# Designing a minibinder for abnormal eversion of vulva protein 20

The target is abnormal eversion of vulva protein 20, with this sequence: MGLLTIIKKQKLKDKEIRVLMLGLDNSGKTTIVKKILNEDVNEVSPTLGFNIRTVTRGQYKLNIWDIGGQKTLRPFWRNYFEKTDFMIWVVDASATDRLHDCRKELQAILNEDRLVGAGVLIWINKLDLVDPDQRDKTVERISGHLDLDQIPEGHNTTIMGCSAYTGYNLDAGMDLVVKEVSERLFLFD

The starting minibinder is: QPDSLEGFPIDFDDYNLSPAEIQASWNQAYAEVKRETAGLGLSEGAFYRRVAERFEELMRERQAQ

Folding the sequences together gives this model.
């Protein structure tokens, strides 16, 4: 049993999961966290570097690291990769002009050795701004643009649409995080 | 001094602090640097580099208590 397995067993024994939430600025990351915590989403302030929020989900405690997505803060993201159990990447479905930058940053992150083994959820956020009959097509188009079929080995990746304002798929995403982290740690024991 | 966070390593687990203590250290560092550098015209990268440096100092101080 290696050191990383011992550390992960200790985290699971304490029921704590480290979640890293990344995305470009204005992707709605902080609004998502507030909605999950049942806080007022109408009073969203810019992230001043990062916010760590703790969410209790069943018997698990998720420590969500919501890190600022501005270009000047993106180099700071890599300091959080080691010991991250799960990464959530948030995409603004309405900001099609930023998809190239989004793809570039996401692919750079997924190629990082320090993040290998972490689960990945890609949330295509702000679907409330997309006509209801175009939402599935929008998710498919953005997924294709992100080139998710080329995701490097070592990441179990799921993509789904969501909305911070309505809460759509936020519970499903959090349940996925808990399920995949807890099941993966059992496989190593 | 560098004008960015590029290559600034921090291992948050080295300080044995709770998430709340880590967050408090960041918030304090941000407030202190904002006050001390008001009016200096720092680039955003230089500002956050100073915040990150102060943040590490505060975590080390709290670890020692």
């Amino acid at each position: 049993m290696g050191l990383l397995t011992i550390i992960k067993k200790q985290k699971l024994k304490d029921k704590e999961i480290r979640v890293l939430m990344l995305g470009l600025d204005n992707s709605g990351k902080t609004t998502i966290v507030k909605k999950i915590l049942n806080e007022d989403v109408n009073e969203v302030s810019p992230t001043l570097g990062f916010n760590i929020r703790t969410v209790t989900r069943g018997q698990y405690k998720l420590n969500i690291w919501d890190i600022g997505g501005q270009k000047t803060l993106r180099p700071f993201w890599r300091n959080y990769f080691e010991k991250t159990d799960f990464m959530i990447w948030v995409v603004d479905a309405s900001a099609t002009d930023r998809l190239h930058d989004c793809r570039k940053e996401l692919q750079a992150i997924l190629n990082e050795d320090r993040l290998v083994g972490a689960g990945v959820l890609i949330w295509i956020n702000k679907l409330d701004l997309v006509d209801p009959d175009q939402r599935d097509k929008t998710v498919e188009r953005i997924s294709g643009h992100l080139d998710l079929d080329q995701i490097p080995e070592g990441h179990n990746t799921t993509i789904m649409g969501c909305s911070a304002y309505t809460g759509y798929n936020l519970d499903a995403g959090m349940d996925l995080v808990v399920k995949e982290v807890s099941e993966r740690l059992f496989l190593f024991d | 001094q560098p004008d960015s966070l590029e290559g600034f390593p921090i291992d948050f687990d080295d300080y044995n602090l709770s998430p709340a203590e880590i967050q408090a250290s960041w918030n304090q560092a941000y407030a202190e640097v904002k006050r001390e550098t008001a009016g200096l015209g720092l680039s955003e990268g230089a500002f956050y580099r100073r915040v990150a440096e102060r943040f590490e100092e505060l975590m080390r101080e709290r670890q020692a208590q």

All structures and changes in binding described here are computed by a model, not measured.

## Round 1: I10L

Ile10, in a binder loop, rests against the target's Phe76. Does the branching of this side chain matter? Predicted affinity is about the same as for the starting design, which remains the reference. Leucine also meets Phe76, so either shape seems adequate.

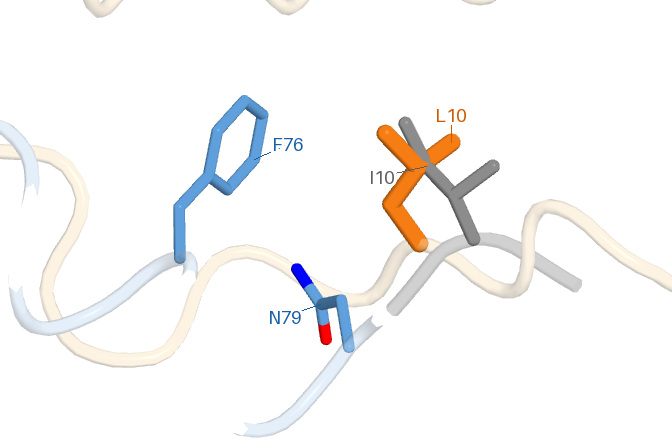
I10L near the target's Phe76 and Asn79, with the old side chain in gray, the new one in orange and target residues in blue. Dashes in these pictures mark polar contacts in a single prediction; the text counts only contacts that most of the models share.

## Round 2: G7D

The binder's loop residue Gly7 has no lasting contact with the target. What does an acidic side chain do here? The variant ranks about level with the reference and is set aside. Aspartate finds no steady partner either.

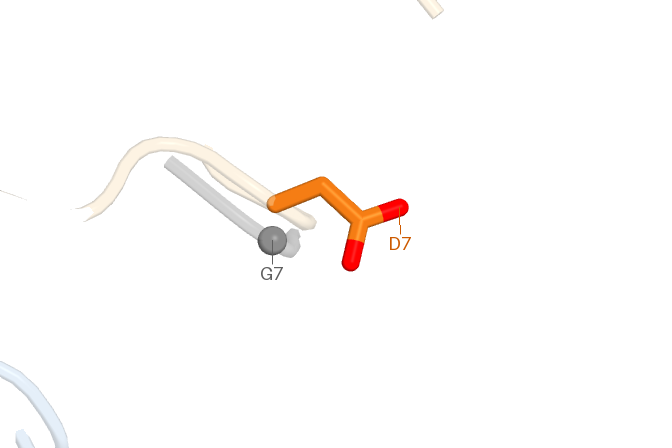
G7D, with no target residue close enough to be drawn.

## Round 3: F12L

Phe12, another binder loop residue, lies against the target's Trp65, Asn79 and Tyr80. How does leucine compare? Predicted affinity hardly moves, and the reference stands. Leucine loses Asn79 but keeps Trp65 and Tyr80, suggesting that this aromatic patch does not need a ring opposite it.

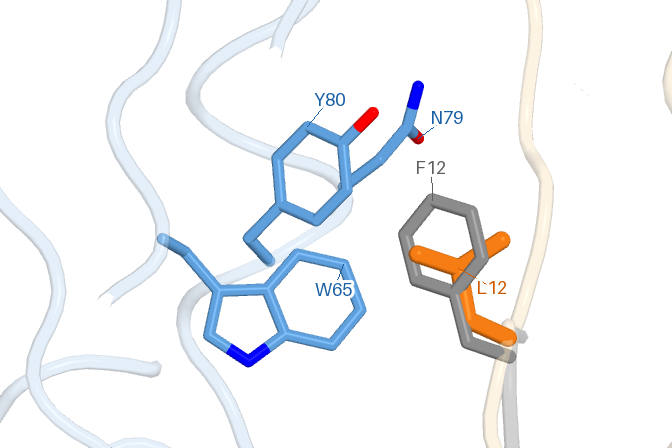
F12L beside the target's Trp65, Asn79 and Tyr80.

## Round 4: Q23W

From the binder's first helix, Gln23 hydrogen-bonds to the backbone of the target's strand residues Phe50 and Ile52 and touches Asn51. What happens with tryptophan? The edit is predicted to destabilize the complex greatly and is dropped. The variant cannot be placed reliably, so its contacts are unknown. A bulky ring probably cannot reproduce the way glutamine's amide both donates and accepts hydrogen bonds.

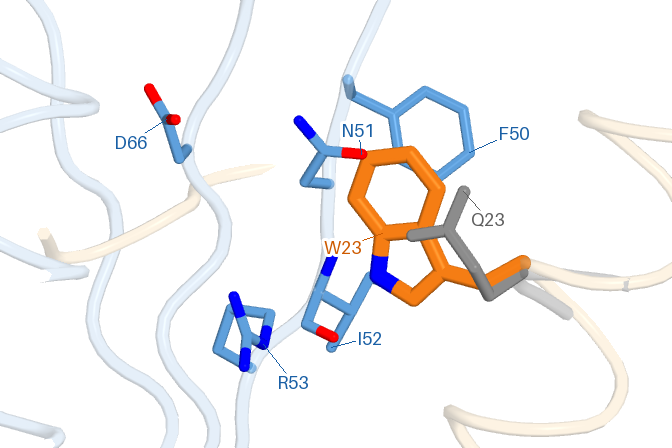
Q23W laid onto the reference's pose, near the target's Phe50, Asn51, Ile52, Arg53 and Asp66.

## Round 5: Y30F

Tyr30, farther along the binder's first helix, leans on the target's Leu48. Does its hydroxyl count? Removing it is expected neither to help nor to hurt, so the reference is unchanged. Phenylalanine still covers Leu48, and the binder's Ile10 picks up the target's Asn79. The ring appears to be enough.

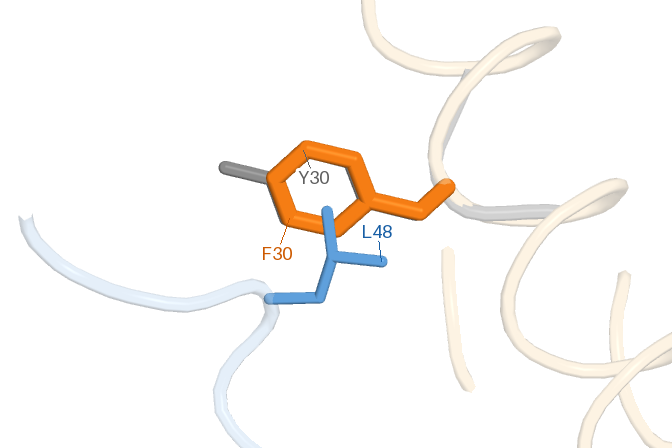
Y30F next to the target's Leu48.

## Round 6: W26M

Trp26, in the binder's first helix, hydrogen-bonds to the backbone of the target's Leu48 and nestles against Gly49, Phe50 and Phe76. How does flexible methionine fare? It ranks lower, and tryptophan stays. Met26 reaches only Phe50, which the binder's Phe12 now also touches. Losing the indole's broad surface and NH donor is the likely cost.

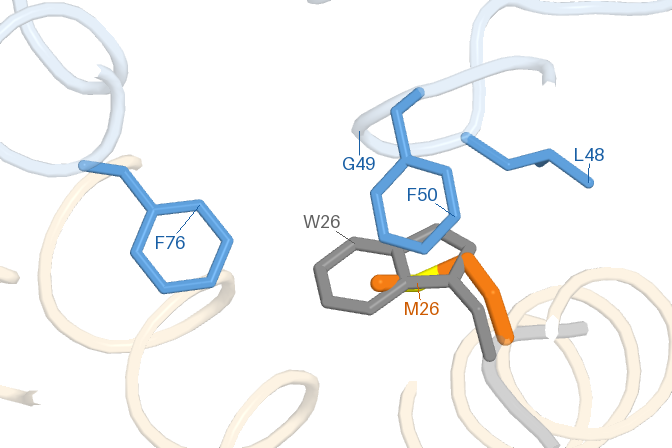
W26M among the target's Leu48, Gly49, Phe50 and Phe76.

## Round 7: F8M

The binder's loop residue Phe8 forms a backbone hydrogen bond to the target's Asn79. What does swapping its side chain change? Predicted affinity is essentially unaltered, and the edit is left behind. Met8 makes the same bond, as one would expect of a main-chain interaction.

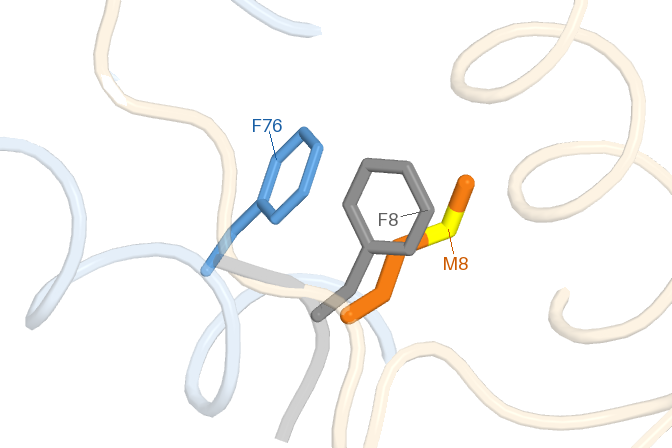
F8M near the target's Phe76.

## Round 8: W26Q

The binder's Trp26 combines a hydrogen bond to the target's Leu48 with contacts to Gly49, Phe50 and Phe76. What about glutamine, which also carries an NH donor? It is expected to reduce affinity and is not kept. The binding geometry is uncertain, but a donor without a large hydrophobic face is plausibly too little for this site.

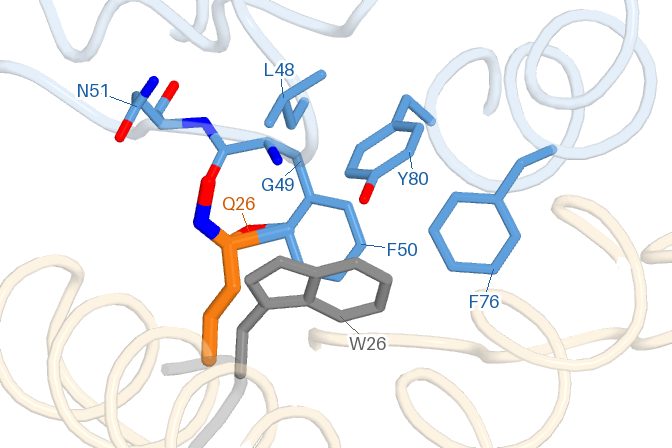
W26Q with the target's Leu48, Gly49, Phe50, Asn51, Phe76 and Tyr80.

## Round 9: I22V

Ile22, in the binder's first helix, sits against the target's Phe50, Ile52 and Trp65. Does one carbon fewer make a difference? The variant ranks about the same, so the reference holds. Valine reaches the same hydrophobic residues, though the binder's Gln23 slips off the target's Asn51. The extra carbon seems dispensable.

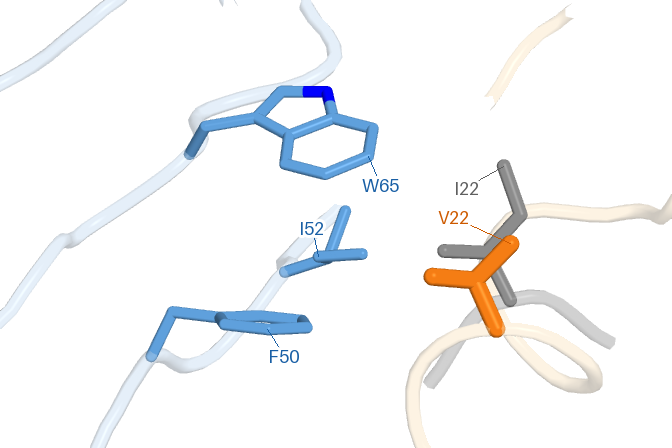
I22V facing the target's Phe50, Ile52 and Trp65.

## Round 10: W26V

The binder's Trp26 spans the target's surface from Leu48 and Gly49 to Phe50 and Phe76. What does compact valine do in its place? Predicted affinity is far lower, and the edit is discarded. No trustworthy arrangement emerges. Valine probably lacks both reach and a side-chain donor, and its branching also suits helices poorly.

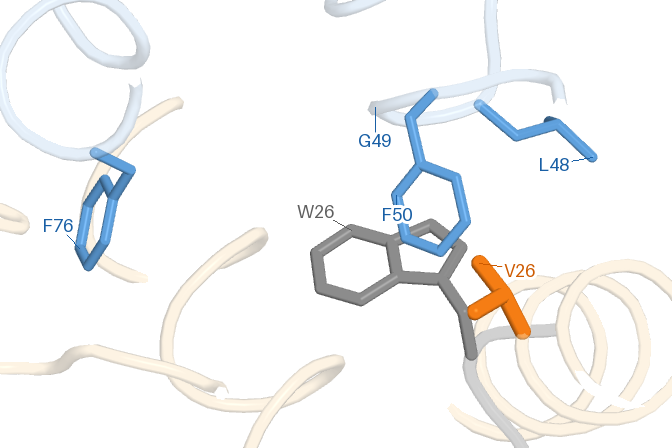
W26V with the target's Leu48, Gly49, Phe50 and Phe76.

## Round 11: Y48T

Tyr48, in the binder's second helix, contacts the target's Leu73. How does a small polar residue compare? The edit is expected to hurt, so tyrosine remains. Thr48 gives up Leu73 and hydrogen-bonds to the target's Thr72, while the binder's Glu44 loses its own bond to that residue. The binder's Phe12 and Ala52 also part from the target's Asn79 and Phe76, respectively. The new bond apparently cannot repay these losses.

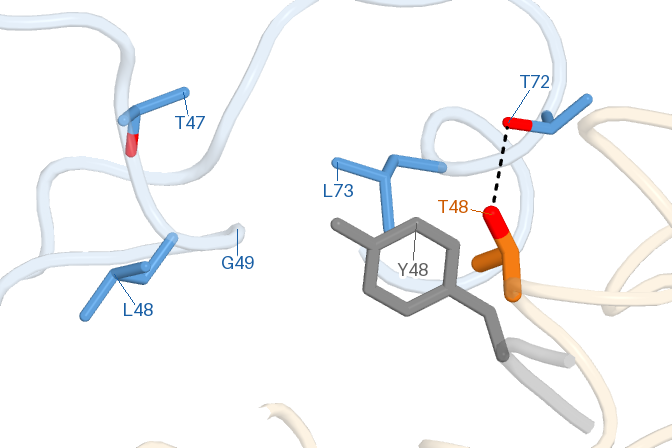
Y48T near the target's Thr47, Leu48, Gly49, Thr72 and Leu73.

## Round 12: P9K

Pro9, in a binder loop, only grazes the target's Asn79. What follows from putting lysine there? The edit is predicted to stabilize the complex, and this variant becomes the reference. Lys9 itself still just brushes Asn79, but its neighbors Phe8 and Ile10 gain contacts with the target's Phe76 and Asn79, respectively. Removing proline's rigid ring may let the loop settle more closely.

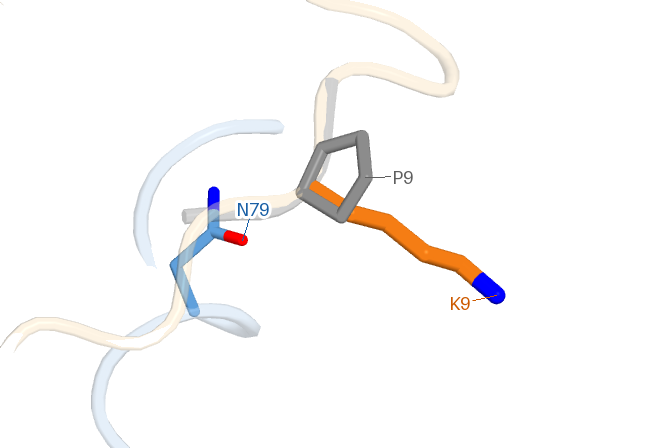
P9K beside the target's Asn79.

## Round 13: Q23M

The binder's Gln23 bonds to the target's backbone at Phe50 and Ile52. What if methionine, similar in size but nonpolar, takes over? It ranks lower than the P9K reference and is dropped. Met23 touches the target's Asn51 and Ile52 without those hydrogen bonds. The binder's Trp26 also loses its bond to the target's Leu48 backbone, while the binder's Tyr48 gains one and rests on that leucine. As with tryptophan, the missing amide is the likely problem.

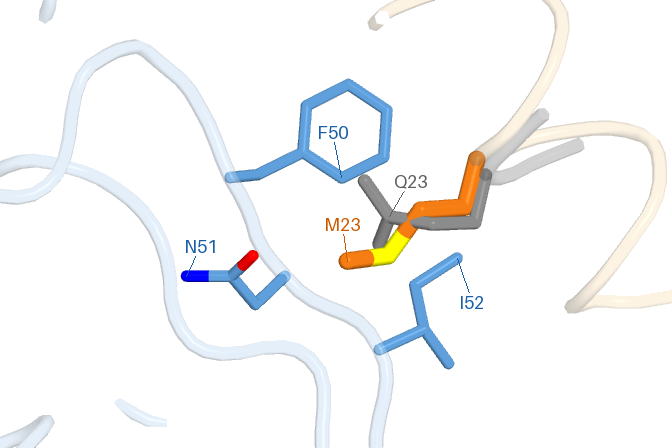
Q23M along the target's Phe50, Asn51 and Ile52.

## Round 14: F12V

The binder's Phe12 still touches the target's Trp65, Asn79 and Tyr80. How does valine do here? It is expected to enhance affinity greatly and joins P9K in the reference.

Val12 keeps Trp65 and Tyr80, just as leucine did without benefit. The binder's Asp13 even loses its salt bridge to the target's Lys83, and the binder's Asp11 comes near the target's like-charged Glu82. These contacts do not explain the gain. Valine's shape might suit the loop, but leucine was tried before P9K, so the comparison is imperfect.

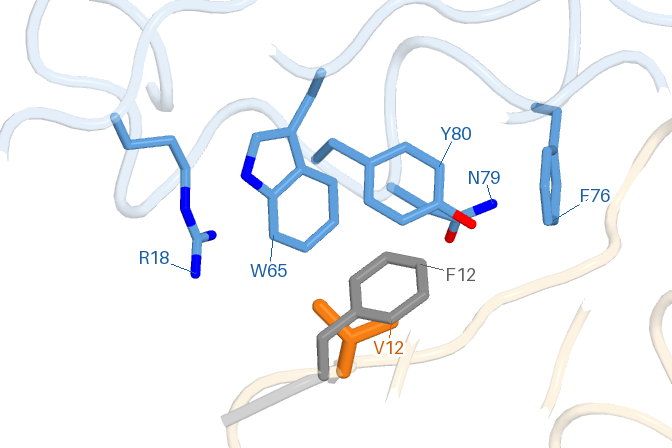
F12V amid the target's Arg18, Trp65, Phe76, Asn79 and Tyr80.

## Round 15: P19L

Pro19, early in the binder's first helix, makes only glancing contact with the target's Ile52 and Asn63. What does leucine change? Predicted affinity is higher, and the edit is carried forward with P9K and F12V. Leu19 settles against the target's Ile52, Asn63 and Trp65, and the salt bridge from the binder's Asp13 to Lys83 returns. Fuller coverage of these strands likely outweighs the contacts that the binder's Ile22 and Ala52 lose with the target's Trp65 and Phe76, respectively.

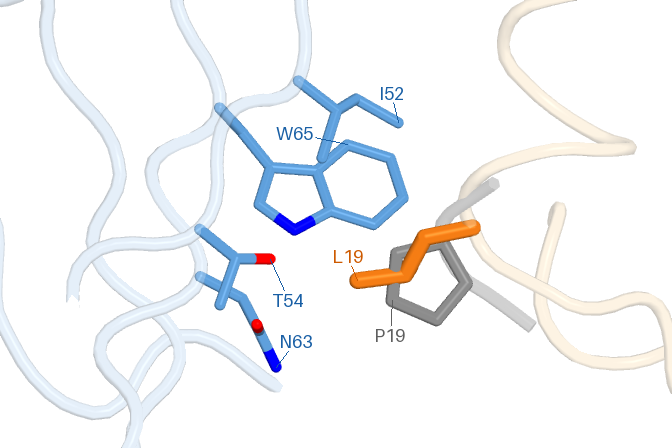
P19L facing the target's Ile52, Thr54, Asn63 and Trp65.

## Round 16: L5F

The binder's loop residue Leu5 tucks against Leu73, Pro75 and Phe76 on a target helix. How does an aromatic ring fare? It ranks far lower, and the reference keeps leucine. Phe5 retains Leu73 and Phe76 but misses Pro75. The binder's Phe55 also loses the target's Phe76, and the Asp13 bridge to the target's Lys83 breaks. The larger ring may shift the binder's seating.

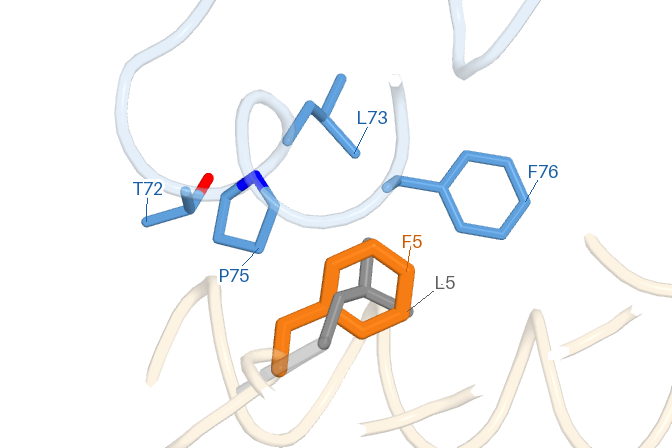
L5F by the target's Thr72, Leu73, Pro75 and Phe76.

## What this target wants from a binder

The best design, P9K+F12V+P19L, ranks far higher than the start and has a confidently modelled interface. Its sequence is: QPDSLEGFKIDVDDYNLSLAEIQASWNQAYAEVKRETAGLGLSEGAFYRRVAERFEELMRERQAQ

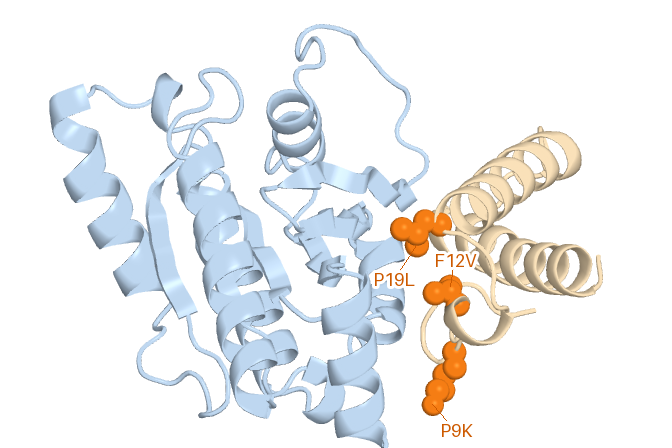
The final complex, with the target in pale blue, the binder in pale orange and side chains that differ from the start as orange spheres.

The predictions favor a binder that covers the target's hydrophobic surface around Phe50, Trp65 and Phe76 while satisfying nearby backbone groups. Binder position 26 calls for tryptophan, which lies against the target's Phe50 and Phe76 and bonds to the Leu48 backbone. Position 23 calls for glutamine's amide opposite the target's Phe50 and Ile52.

Elsewhere on the binder, the predictions favor aliphatic side chains of the appropriate size: Leu5 against the target's helix, Val12 against Trp65 and Tyr80, and Leu19 over the strands. The binder's Tyr48 is worth keeping against Leu73. Lysine is preferred to proline at binder position 9, perhaps for flexibility rather than charge, since it ends up near the target's Arg114. The binder's Asp13 pairs with the target's Arg18 and Lys83, and Glu44 with Thr72, though neither was edited.

Binder positions 7, 8, 10, 22 and 30 tolerate the edits tried. The predictions argue against shrinking the binder's Trp26 or Tyr48, removing the amide of Gln23, or enlarging Leu5 to phenylalanine.